# An antibody Fv against a DUF424 protein

The starting design is an antibody Fv that sits against its target through its heavy-chain loops. The target is a DUF424 domain-containing protein from the TACK group of archaea. All structures and outcomes described here come from computational prediction, not from measurement.

Target sequence: MMMVEVEVYVKVHHHGKDIVVAVCDEDLLGKTFTDGPLKIEVSERFYGGEKVKVEEAMRIAKRATIANFLGKNSVKYAIKSKIIHKDAVIEVASIPHAQMIKII

Starting design: VH: QVQLVQSGAEVKKPGASVKVSCKASGYFFDASIHHWVRQAPGQGLEWMGYIYPLFGIIKYNEKFKGKATMTSDTSASTAYMELSSLRSDDTAVYYCARGLSLIVRALAYWGQGTTVTVSS VL: DIVMTQSPSTLSASVGDRVTITCKASQSISNKLAWYQQKPGKAPKLLISDATKLQSGVPSRFSGSGSGTEFTLTISSLQPDDFATYFCQQTYGQDLTFGQGTKLEIK

Structure prediction before any mutation:
Amino acid sequence: MMMVEVEVYVKVHHHGKDIVVAVCDEDLLGKTFTDGPLKIEVSERFYGGEKVKVEEAMRIAKRATIANFLGKNSVKYAIKSKIIHKDAVIEVASIPHAQMIKII
Amino acid sequence: QVQLVQSGAEVKKPGASVKVSCKASGYFFDASIHHWVRQAPGQGLEWMGYIYPLFGIIKYNEKFKGKATMTSDTSASTAYMELSSLRSDDTAVYYCARGLSLIVRALAYWGQGTTVTVSS
Amino acid sequence: DIVMTQSPSTLSASVGDRVTITCKASQSISNKLAWYQQKPGKAPKLLISDATKLQSGVPSRFSGSGSGTEFTLTISSLQPDDFATYFCQQTYGQDLTFGQGTKLEIK
């Protein structure tokens, strides 16, 4: 049985003292989604980093001061990796979204 | 540390417009939800809406649709609220605020407020 | 819209008193209720989130309780610094509605 590899985009941003890690599902990057009058864009500027195995993205996100996740896989694995509590997930145009912030 | 610094007090005539600014520091502006709250003299707090700059999401309290326009400038870490066609009953203190997190929307961080006075 | 109703509108009390302020929601809001203190000319200050969670730097004489539709803010022993107006806010719905406020005055 072939193992299915889950890949996501990960981008690291430095903002003052913060290390911001942006993670989004592979199939979302650069796309626009609508929910009634709401229209959102999954920005390549924020999410458009390297495509990596989801386990690597989680390892990178654990070192962040702020970790931002968009998509079913990105959020699911963030929960499994204990970066995000399941109750901290919201939906943006029916897409799971969550953010971890370390308090220093 | 989280700070929200608002533009100074404004005195306007009826029919004019005003744009209040809210400059954020100490956190990642783009990925935070910014709220606007008004307080008319001697009155309680009224939630006006929010902006989430990362996705360009804006939610208005229906009462303020057509009156308020919320925008942001992520390069300046600044949120704006413009009030149009000002009337005397738009006289109030206008606050910007940020919640504890994306899901805990209790407003933990507040600007100092901007007094807008509309008088003929 | 979820309507938040505070009682009483005005409360007179003395230093050392135990005081309670009640906030009722027009529908269940689970534990999604915040309490604020506001002094004249100042921005509101968050005291309590999620009905019971005391914020950092807030004195332990403040406590919150309740869930569903009825919530209370309690000050166990009133201090001079506690005379202010108090607001509840629901954080459950799409809108973030406030109660009308309770003015706590010195007797």

Residues are numbered sequentially along each chain, not by an antibody scheme, and those marked heavy belong to the binder. The light chain makes no notable contact.

In CDR-H1, heavy Phe28 rests against target His15, Val20 and Phe46. Heavy Asp30 forms a salt bridge with target Arg45, and the backbone of heavy Ala31 hydrogen-bonds to target Gln99. In CDR-H2, heavy Tyr52 lies against target His97 and hydrogen-bonds to it, while heavy Leu54 meets target Phe46. Heavy Phe55 sits among target Ile40, Tyr47, Leu70, Val92 and His97, and heavy Ile57 covers target Leu38, Ile40 and Val92. In CDR-H3, heavy Leu102 touches target His97 and Gln99, and heavy Ile103 touches target Ala88 and Ile90.

## 1. Heavy Phe28Lys and Leu54His

The mutant carrying heavy Phe28Lys and Leu54His ranks far lower than the starting design. Both original side chains lie against target Phe46, and the mutant cannot be placed reliably on the target. Bringing a charge and a polar ring to a hydrophobic patch is a plausible cause, though the two effects cannot be separated.

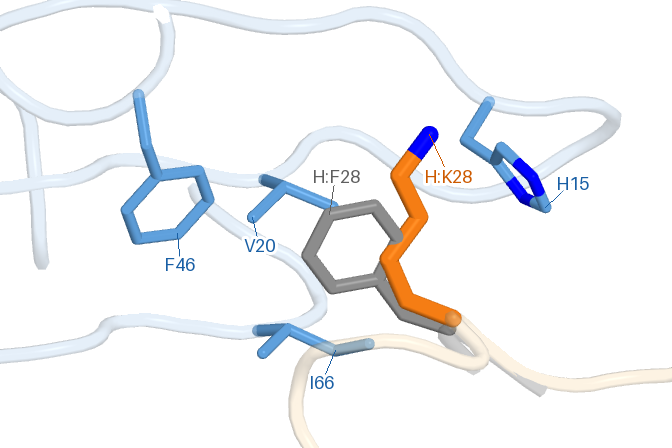
Heavy Phe28Lys, laid onto the earlier pose, with the old side chain gray, the new one orange and target His15, Val20, Phe46 and Ile66 blue. Dashes in these pictures mark polar contacts in a single prediction; the discussion ignores those that don't recur across predictions.

## 2. Heavy Phe28Ile and Phe55Leu

With heavy Phe28Ile and Phe55Leu, the predicted effect is negative. Heavy Ile28 keeps target His15 and Val20 but loses Phe46, while heavy Leu55 keeps target Ile40, Val92 and His97 but loses Tyr47 and Leu70. Nearby, heavy Leu54 picks up target Tyr47, and heavy Ile57 lets go of target Ile40. The smaller side chains seem to leave this interface less well filled.

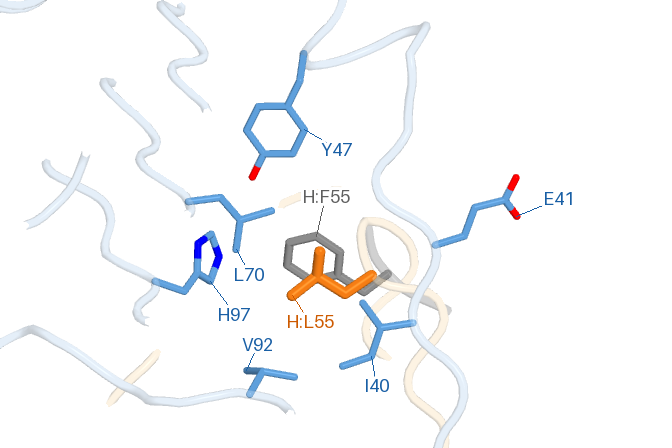
Heavy Phe55Leu among target Ile40, Tyr47, Leu70, Val92 and His97.

## 3. Heavy Phe28Thr and Leu54Ile

Heavy Phe28Thr with Leu54Ile comes out far behind in the prediction. Two partners of target Phe46 change together, and no dependable binding mode emerges. Threonine offers much less nonpolar surface than phenylalanine, and isoleucine branches closer to the backbone than leucine, so either could spoil the fit.

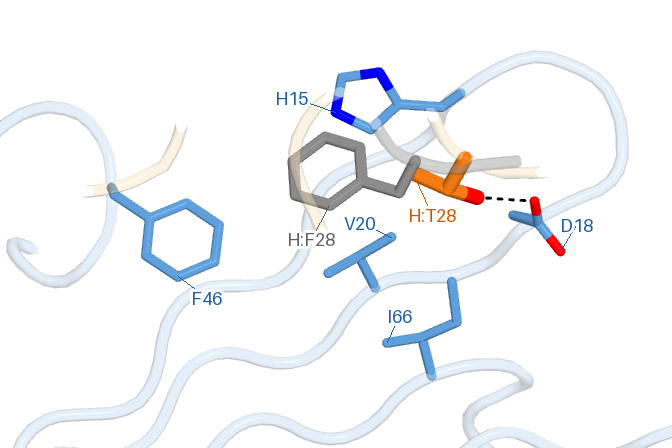
Heavy Phe28Thr beside target His15, Asp18, Val20, Phe46 and Ile66.

## 4. Heavy Leu102Met and Ile103Leu

The swaps heavy Leu102Met and Ile103Leu give a mutant that ranks lower. Heavy Met102 keeps target His97 but trades Gln99 for Ile90, and heavy Leu103 holds only target Ala88. Heavy Ala31, Leu100 and Ser101 gain contacts with target Phe46, Ile103 and Ile101, respectively, while heavy Ile57 loses target Leu38. The new contacts apparently do not make up for the original fit.

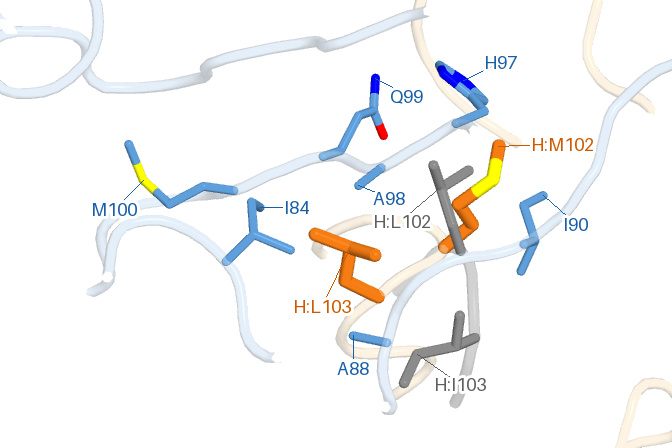
Heavy Leu102Met and Ile103Leu near target Ala88, Ile90, His97 and Gln99.

## 5. Heavy Phe28Ile and Leu54Pro

Pairing heavy Phe28Ile with Leu54Pro has a strongly negative predicted effect. The side chains that flank target Phe46 are replaced, and the antibody's position becomes uncertain. Mutant 2 keeps a defined interface with heavy Ile28, so suspicion falls on proline, which shortens the side chain's reach and constrains the loop backbone.

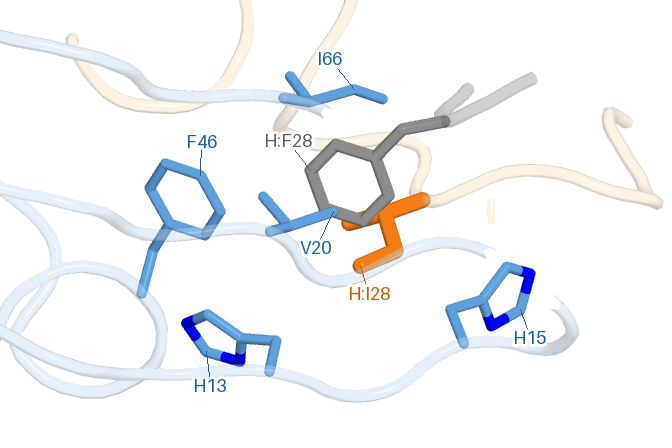
Heavy Phe28Ile with target His13, His15, Val20, Phe46 and Ile66.

## 6. Heavy Asp30Glu and Phe55Trp

The mutant with heavy Asp30Glu and Phe55Trp falls far behind in the prediction. Its placement is too doubtful to show whether the salt bridge to target Arg45 survives. Glutamate preserves the charge, whereas tryptophan may be too bulky for the space bounded by target Ile40, Leu70 and Val92.

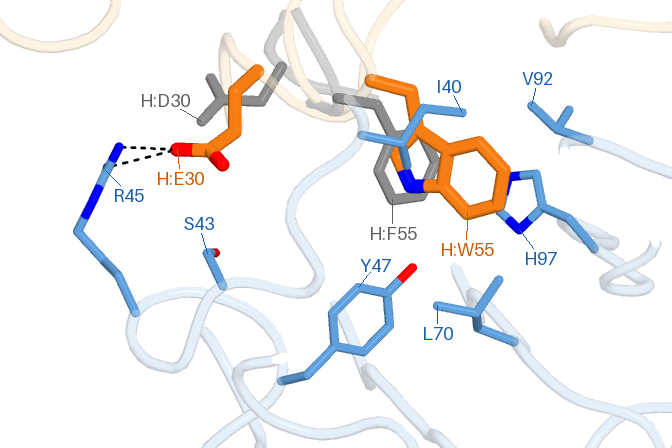
Heavy Phe55Trp and Asp30Glu near target Ile40, Arg45, Tyr47, Leu70 and Val92.

## 7. Heavy Tyr27Asn and Phe55Ile

Together, heavy Tyr27Asn and Phe55Ile rank far lower, leaving the start as the best design so far. Heavy Tyr27 only grazes target His15 and Asp18, whereas heavy Phe55 is well surrounded. The mutant yields no trustworthy contacts. Isoleucine may be the wrong shape for the phenylalanine's site, although losing the tyrosine could also unsettle CDR-H1.

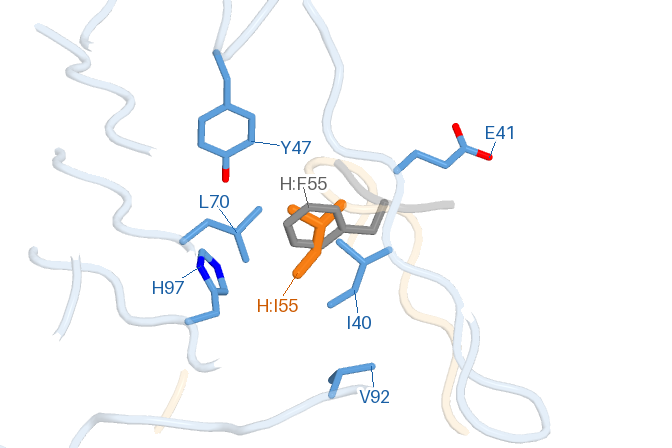
Heavy Phe55Ile among target Ile40, Glu41, Tyr47, Leu70, Val92 and His97.

## 8. Heavy Asp30Phe and Ser32Ala

Heavy Asp30Phe with Ser32Ala comes out ahead in the prediction, and both swaps are carried forward. Heavy position 30 gives up its salt bridge with target Arg45 and lays a ring against target Phe46. Heavy Phe28 gains target Ile66, while heavy Phe55 loses target Tyr47.

An exposed salt bridge competes with water, so covering an aromatic surface may be worth more. Heavy position 32 has no lasting contact before or after, but it could contribute through the shape of the loop.

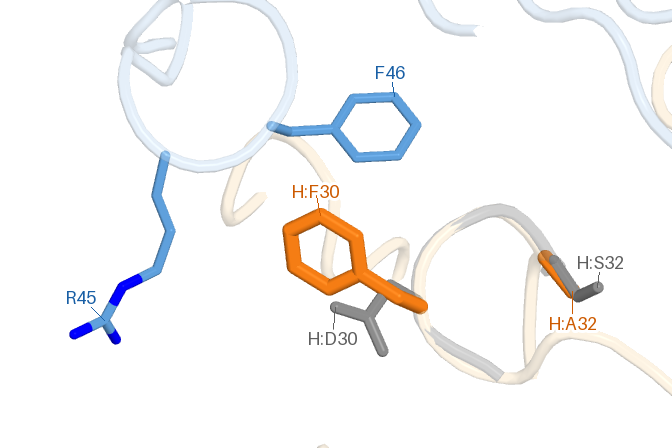
Heavy Asp30Phe and Ser32Ala with target Arg45 and Phe46.

## 9. Heavy Phe30Trp and Phe55His

For heavy Phe30Trp and Phe55His, the predicted effect is strongly negative against the new best design so far. The antibody finds no well-defined seat. Histidine brings polar atoms to where phenylalanine meets target Ile40, Leu70 and Val92, which is probably costly, and tryptophan might also crowd target Phe46.

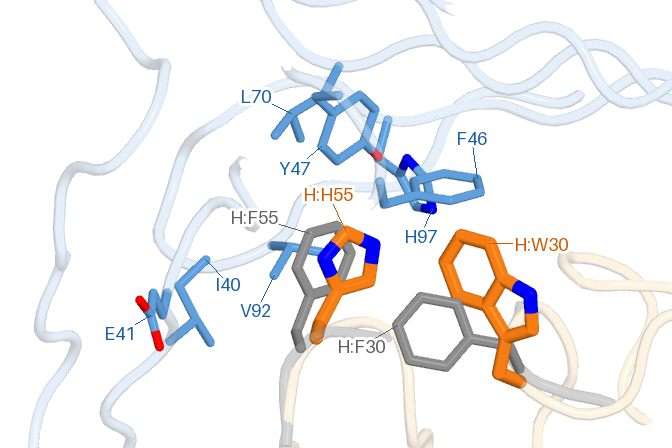
Heavy Phe55His and Phe30Trp, laid onto the earlier pose, near target Ile40, Phe46, Leu70, Val92 and His97.

## 10. Heavy Tyr52His and Leu54Ile

Combining heavy Tyr52His and Leu54Ile puts the mutant far behind in the prediction. The original residues supply a hydrogen bond to target His97 and nonpolar contact with target Phe46, and the mutant's contacts cannot be read with confidence. Histidine may be too short to replace the tyrosine hydroxyl. Heavy Ile54 also appears in mutant 3, hinting that leucine's shape matters here.

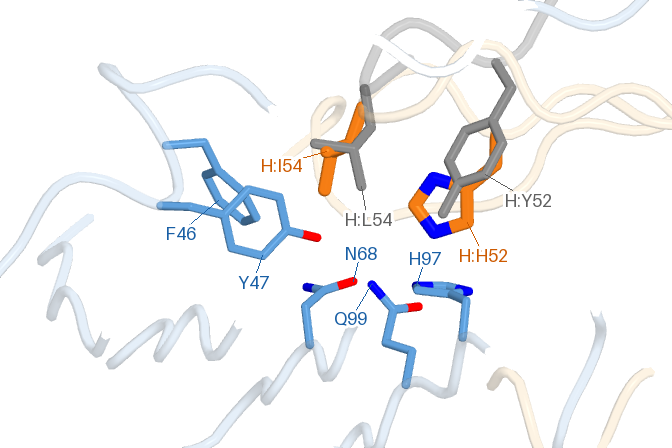
Heavy Leu54Ile and Tyr52His beside target Phe46, Tyr47, Asn68, His97 and Gln99.

## 11. Heavy Phe28Thr and Phe30Met

The mutant bearing heavy Phe28Thr and Phe30Met ranks much lower. It removes two rings that between them cover target His15, Val20, Phe46 and Ile66, and no convincing complex results. A small polar residue and a flexible one probably leave too little hydrophobic bulk on this patch.

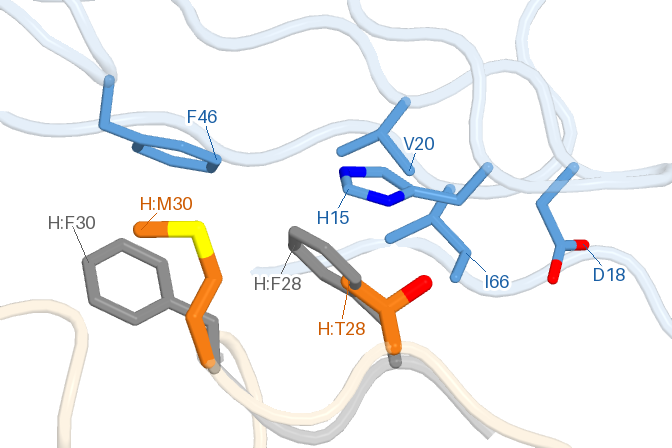
Heavy Phe28Thr and Phe30Met near target His15, Val20, Phe46 and Ile66.

## 12. Heavy Leu54Pro and Ile103Leu

Heavy Leu54Pro plus Ile103Leu has a large negative predicted effect. The old side chains touch target Phe46 on one side and target Ala88 and Ile90 on the other, and the new arrangement is unresolved. Mutant 4 keeps a defined interface with heavy Leu103, so proline is again the likelier cause.

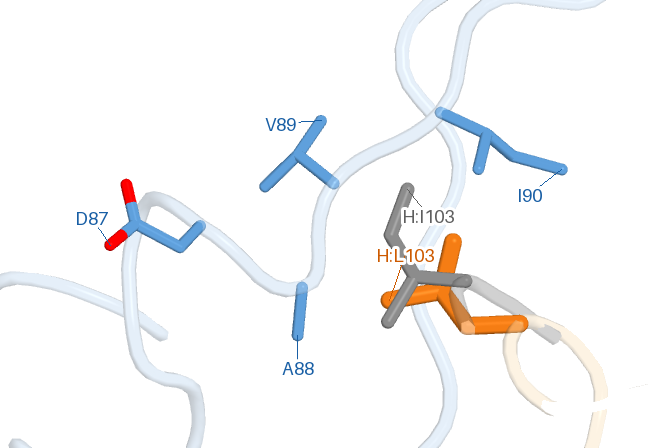
Heavy Ile103Leu beside target Asp87, Ala88, Val89 and Ile90.

## 13. Heavy Ala31Leu and Ile57Leu

With heavy Ala31Leu and Ile57Leu, the mutant ranks far higher and becomes the best design so far. Heavy Leu31 retains the backbone hydrogen bond to target Gln99 and now reaches target Phe46 and Ile66. Heavy Leu57 keeps target Leu38 and Ile40 and recovers Val92, a contact present at the start.

The neighbours adjust too. Heavy Phe55 forms a backbone-to-backbone hydrogen bond with target Glu41, heavy Leu54 gains target Tyr47, and heavy Phe28 exchanges target Phe46 for Asp18. Leucine plausibly fills space that alanine leaves empty while CDR-H2 settles against a target strand, but the credit belongs to the pair.

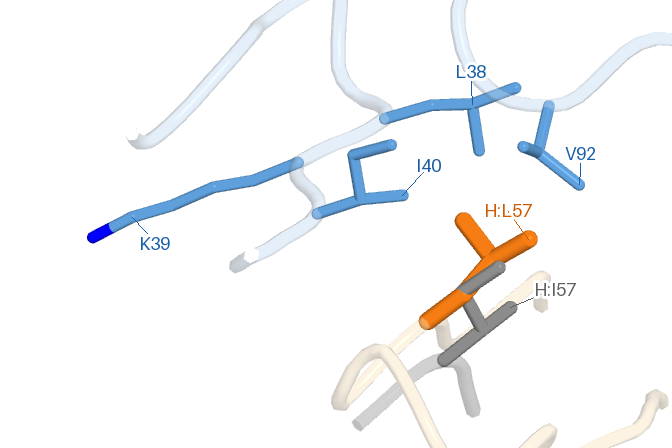
Heavy Ile57Leu with target Leu38, Lys39, Ile40 and Val92.

## 14. Heavy Phe30Ala and Phe55Leu

Heavy Phe30Ala with Phe55Leu comes out about level in the prediction and is not kept. Heavy Ala30 no longer reaches target Phe46. Heavy Leu55 holds target Ile40, Val92 and the backbone bond to Glu41, but lacks the contacts with target Tyr47, Leu70 and His97 that the ring makes in the best design so far. Heavy Phe28 also loses target Asp18 and Ile66. These losses cost surprisingly little, perhaps because heavy Leu31 and the backbone bond now steady the interface.

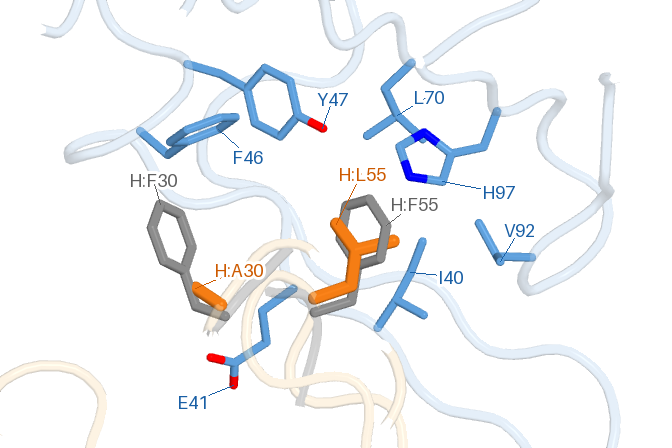
Heavy Phe55Leu and Phe30Ala near target Ile40, Glu41, Phe46, Val92 and His97.

## 15. Heavy Phe28Ile and Phe55Leu

On this background, heavy Phe28Ile and Phe55Leu have a positive predicted effect, and both are carried forward. Heavy Ile28 keeps target His15 and Asp18 but loses Val20 and Ile66. Heavy Leu55 keeps target Ile40, Val92 and the Glu41 bond while giving up Tyr47, Leu70 and His97. Heavy Leu54 also loses target Tyr47.

The contacts do not explain the gain. The same swaps rank lower in mutant 2, so their value depends on the surrounding residues.

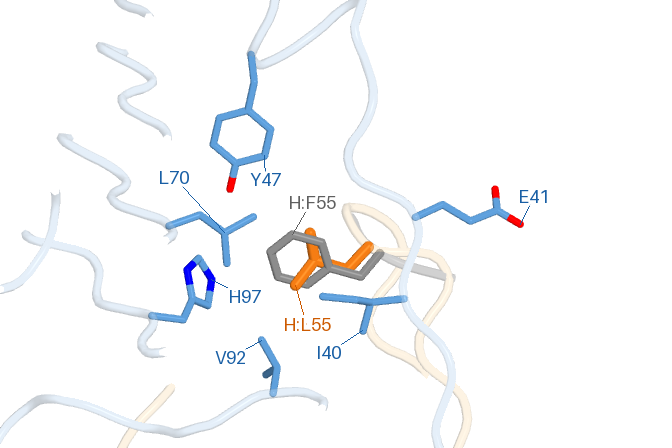
Heavy Phe55Leu beside target Ile40, Glu41, Tyr47, Leu70, Val92 and His97.

## 16. Heavy Phe30Glu and Ile103Thr

The predicted effect of heavy Phe30Glu and Ile103Thr is roughly neutral, so the best design so far stands. Heavy Glu30 trades contact with target Phe46 for a salt bridge to target Arg45. Heavy Thr103 loses target Ile90 but stays against target Ala88 and hydrogen-bonds to its backbone. Polar interactions may be compensating for nonpolar ones, or one swap may offset the other.

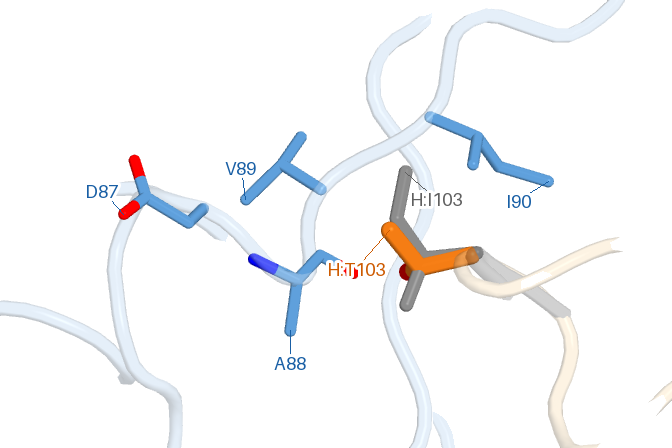
Heavy Ile103Thr beside target Asp87, Ala88, Val89 and Ile90.

## What this target wants from a binder

The best design overall is mutant 15, which ranks far higher than the start and has a confidently predicted interface. It carries heavy Phe28Ile, Asp30Phe, Ala31Leu, Ser32Ala, Phe55Leu and Ile57Leu.

Final design: VH: QVQLVQSGAEVKKPGASVKVSCKASGYIFFLAIHHWVRQAPGQGLEWMGYIYPLLGLIKYNEKFKGKATMTSDTSASTAYMELSSLRSDDTAVYYCARGLSLIVRALAYWGQGTTVTVSS VL: DIVMTQSPSTLSASVGDRVTITCKASQSISNKLAWYQQKPGKAPKLLISDATKLQSGVPSRFSGSGSGTEFTLTISSLQPDDFATYFCQQTYGQDLTFGQGTKLEIK

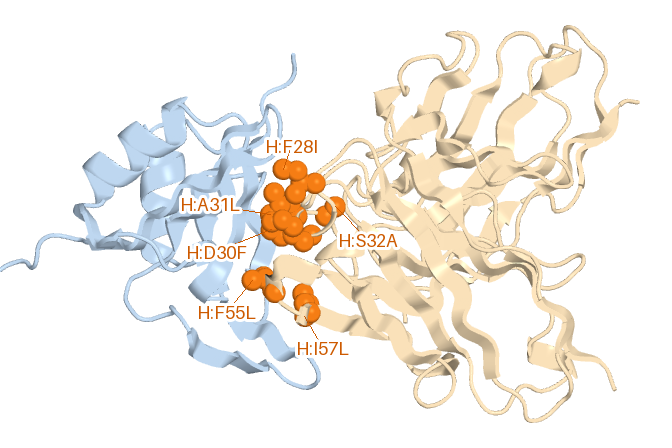
The final complex, with the target pale blue, the binder pale orange and side chains that differ from the start as orange spheres.

The predictions favor hydrophobic cover on two target patches. Around target Phe46 and Ile66, it comes from heavy Leu31 and Leu54, assisted by heavy Phe30. Across target Leu38, Ile40 and Val92, it comes from heavy Leu55 and Leu57, with heavy Lys59 at the edge. Hydrogen bonds accompany this packing, from heavy Tyr52 to target His97 and from the backbones of heavy Leu31 and Leu55 to target Gln99 and Glu41, respectively. In CDR-H3, heavy Leu102 and Ile103 are preferred to the methionine and leucine pair.

Once heavy Leu31 and Leu57 are present, isoleucine and leucine together are favored over the rings at heavy positions 28 and 55. Heavy positions 30 and 103 appear more forgiving, accepting polar side chains that find a partner.

The predictions argue against lysine or threonine at heavy position 28, histidine at 52, histidine, isoleucine or proline at 54, and tryptophan, histidine or isoleucine at 55. Each warning rests on paired swaps, but together they suggest that this surface needs nonpolar side chains of a particular size and branching.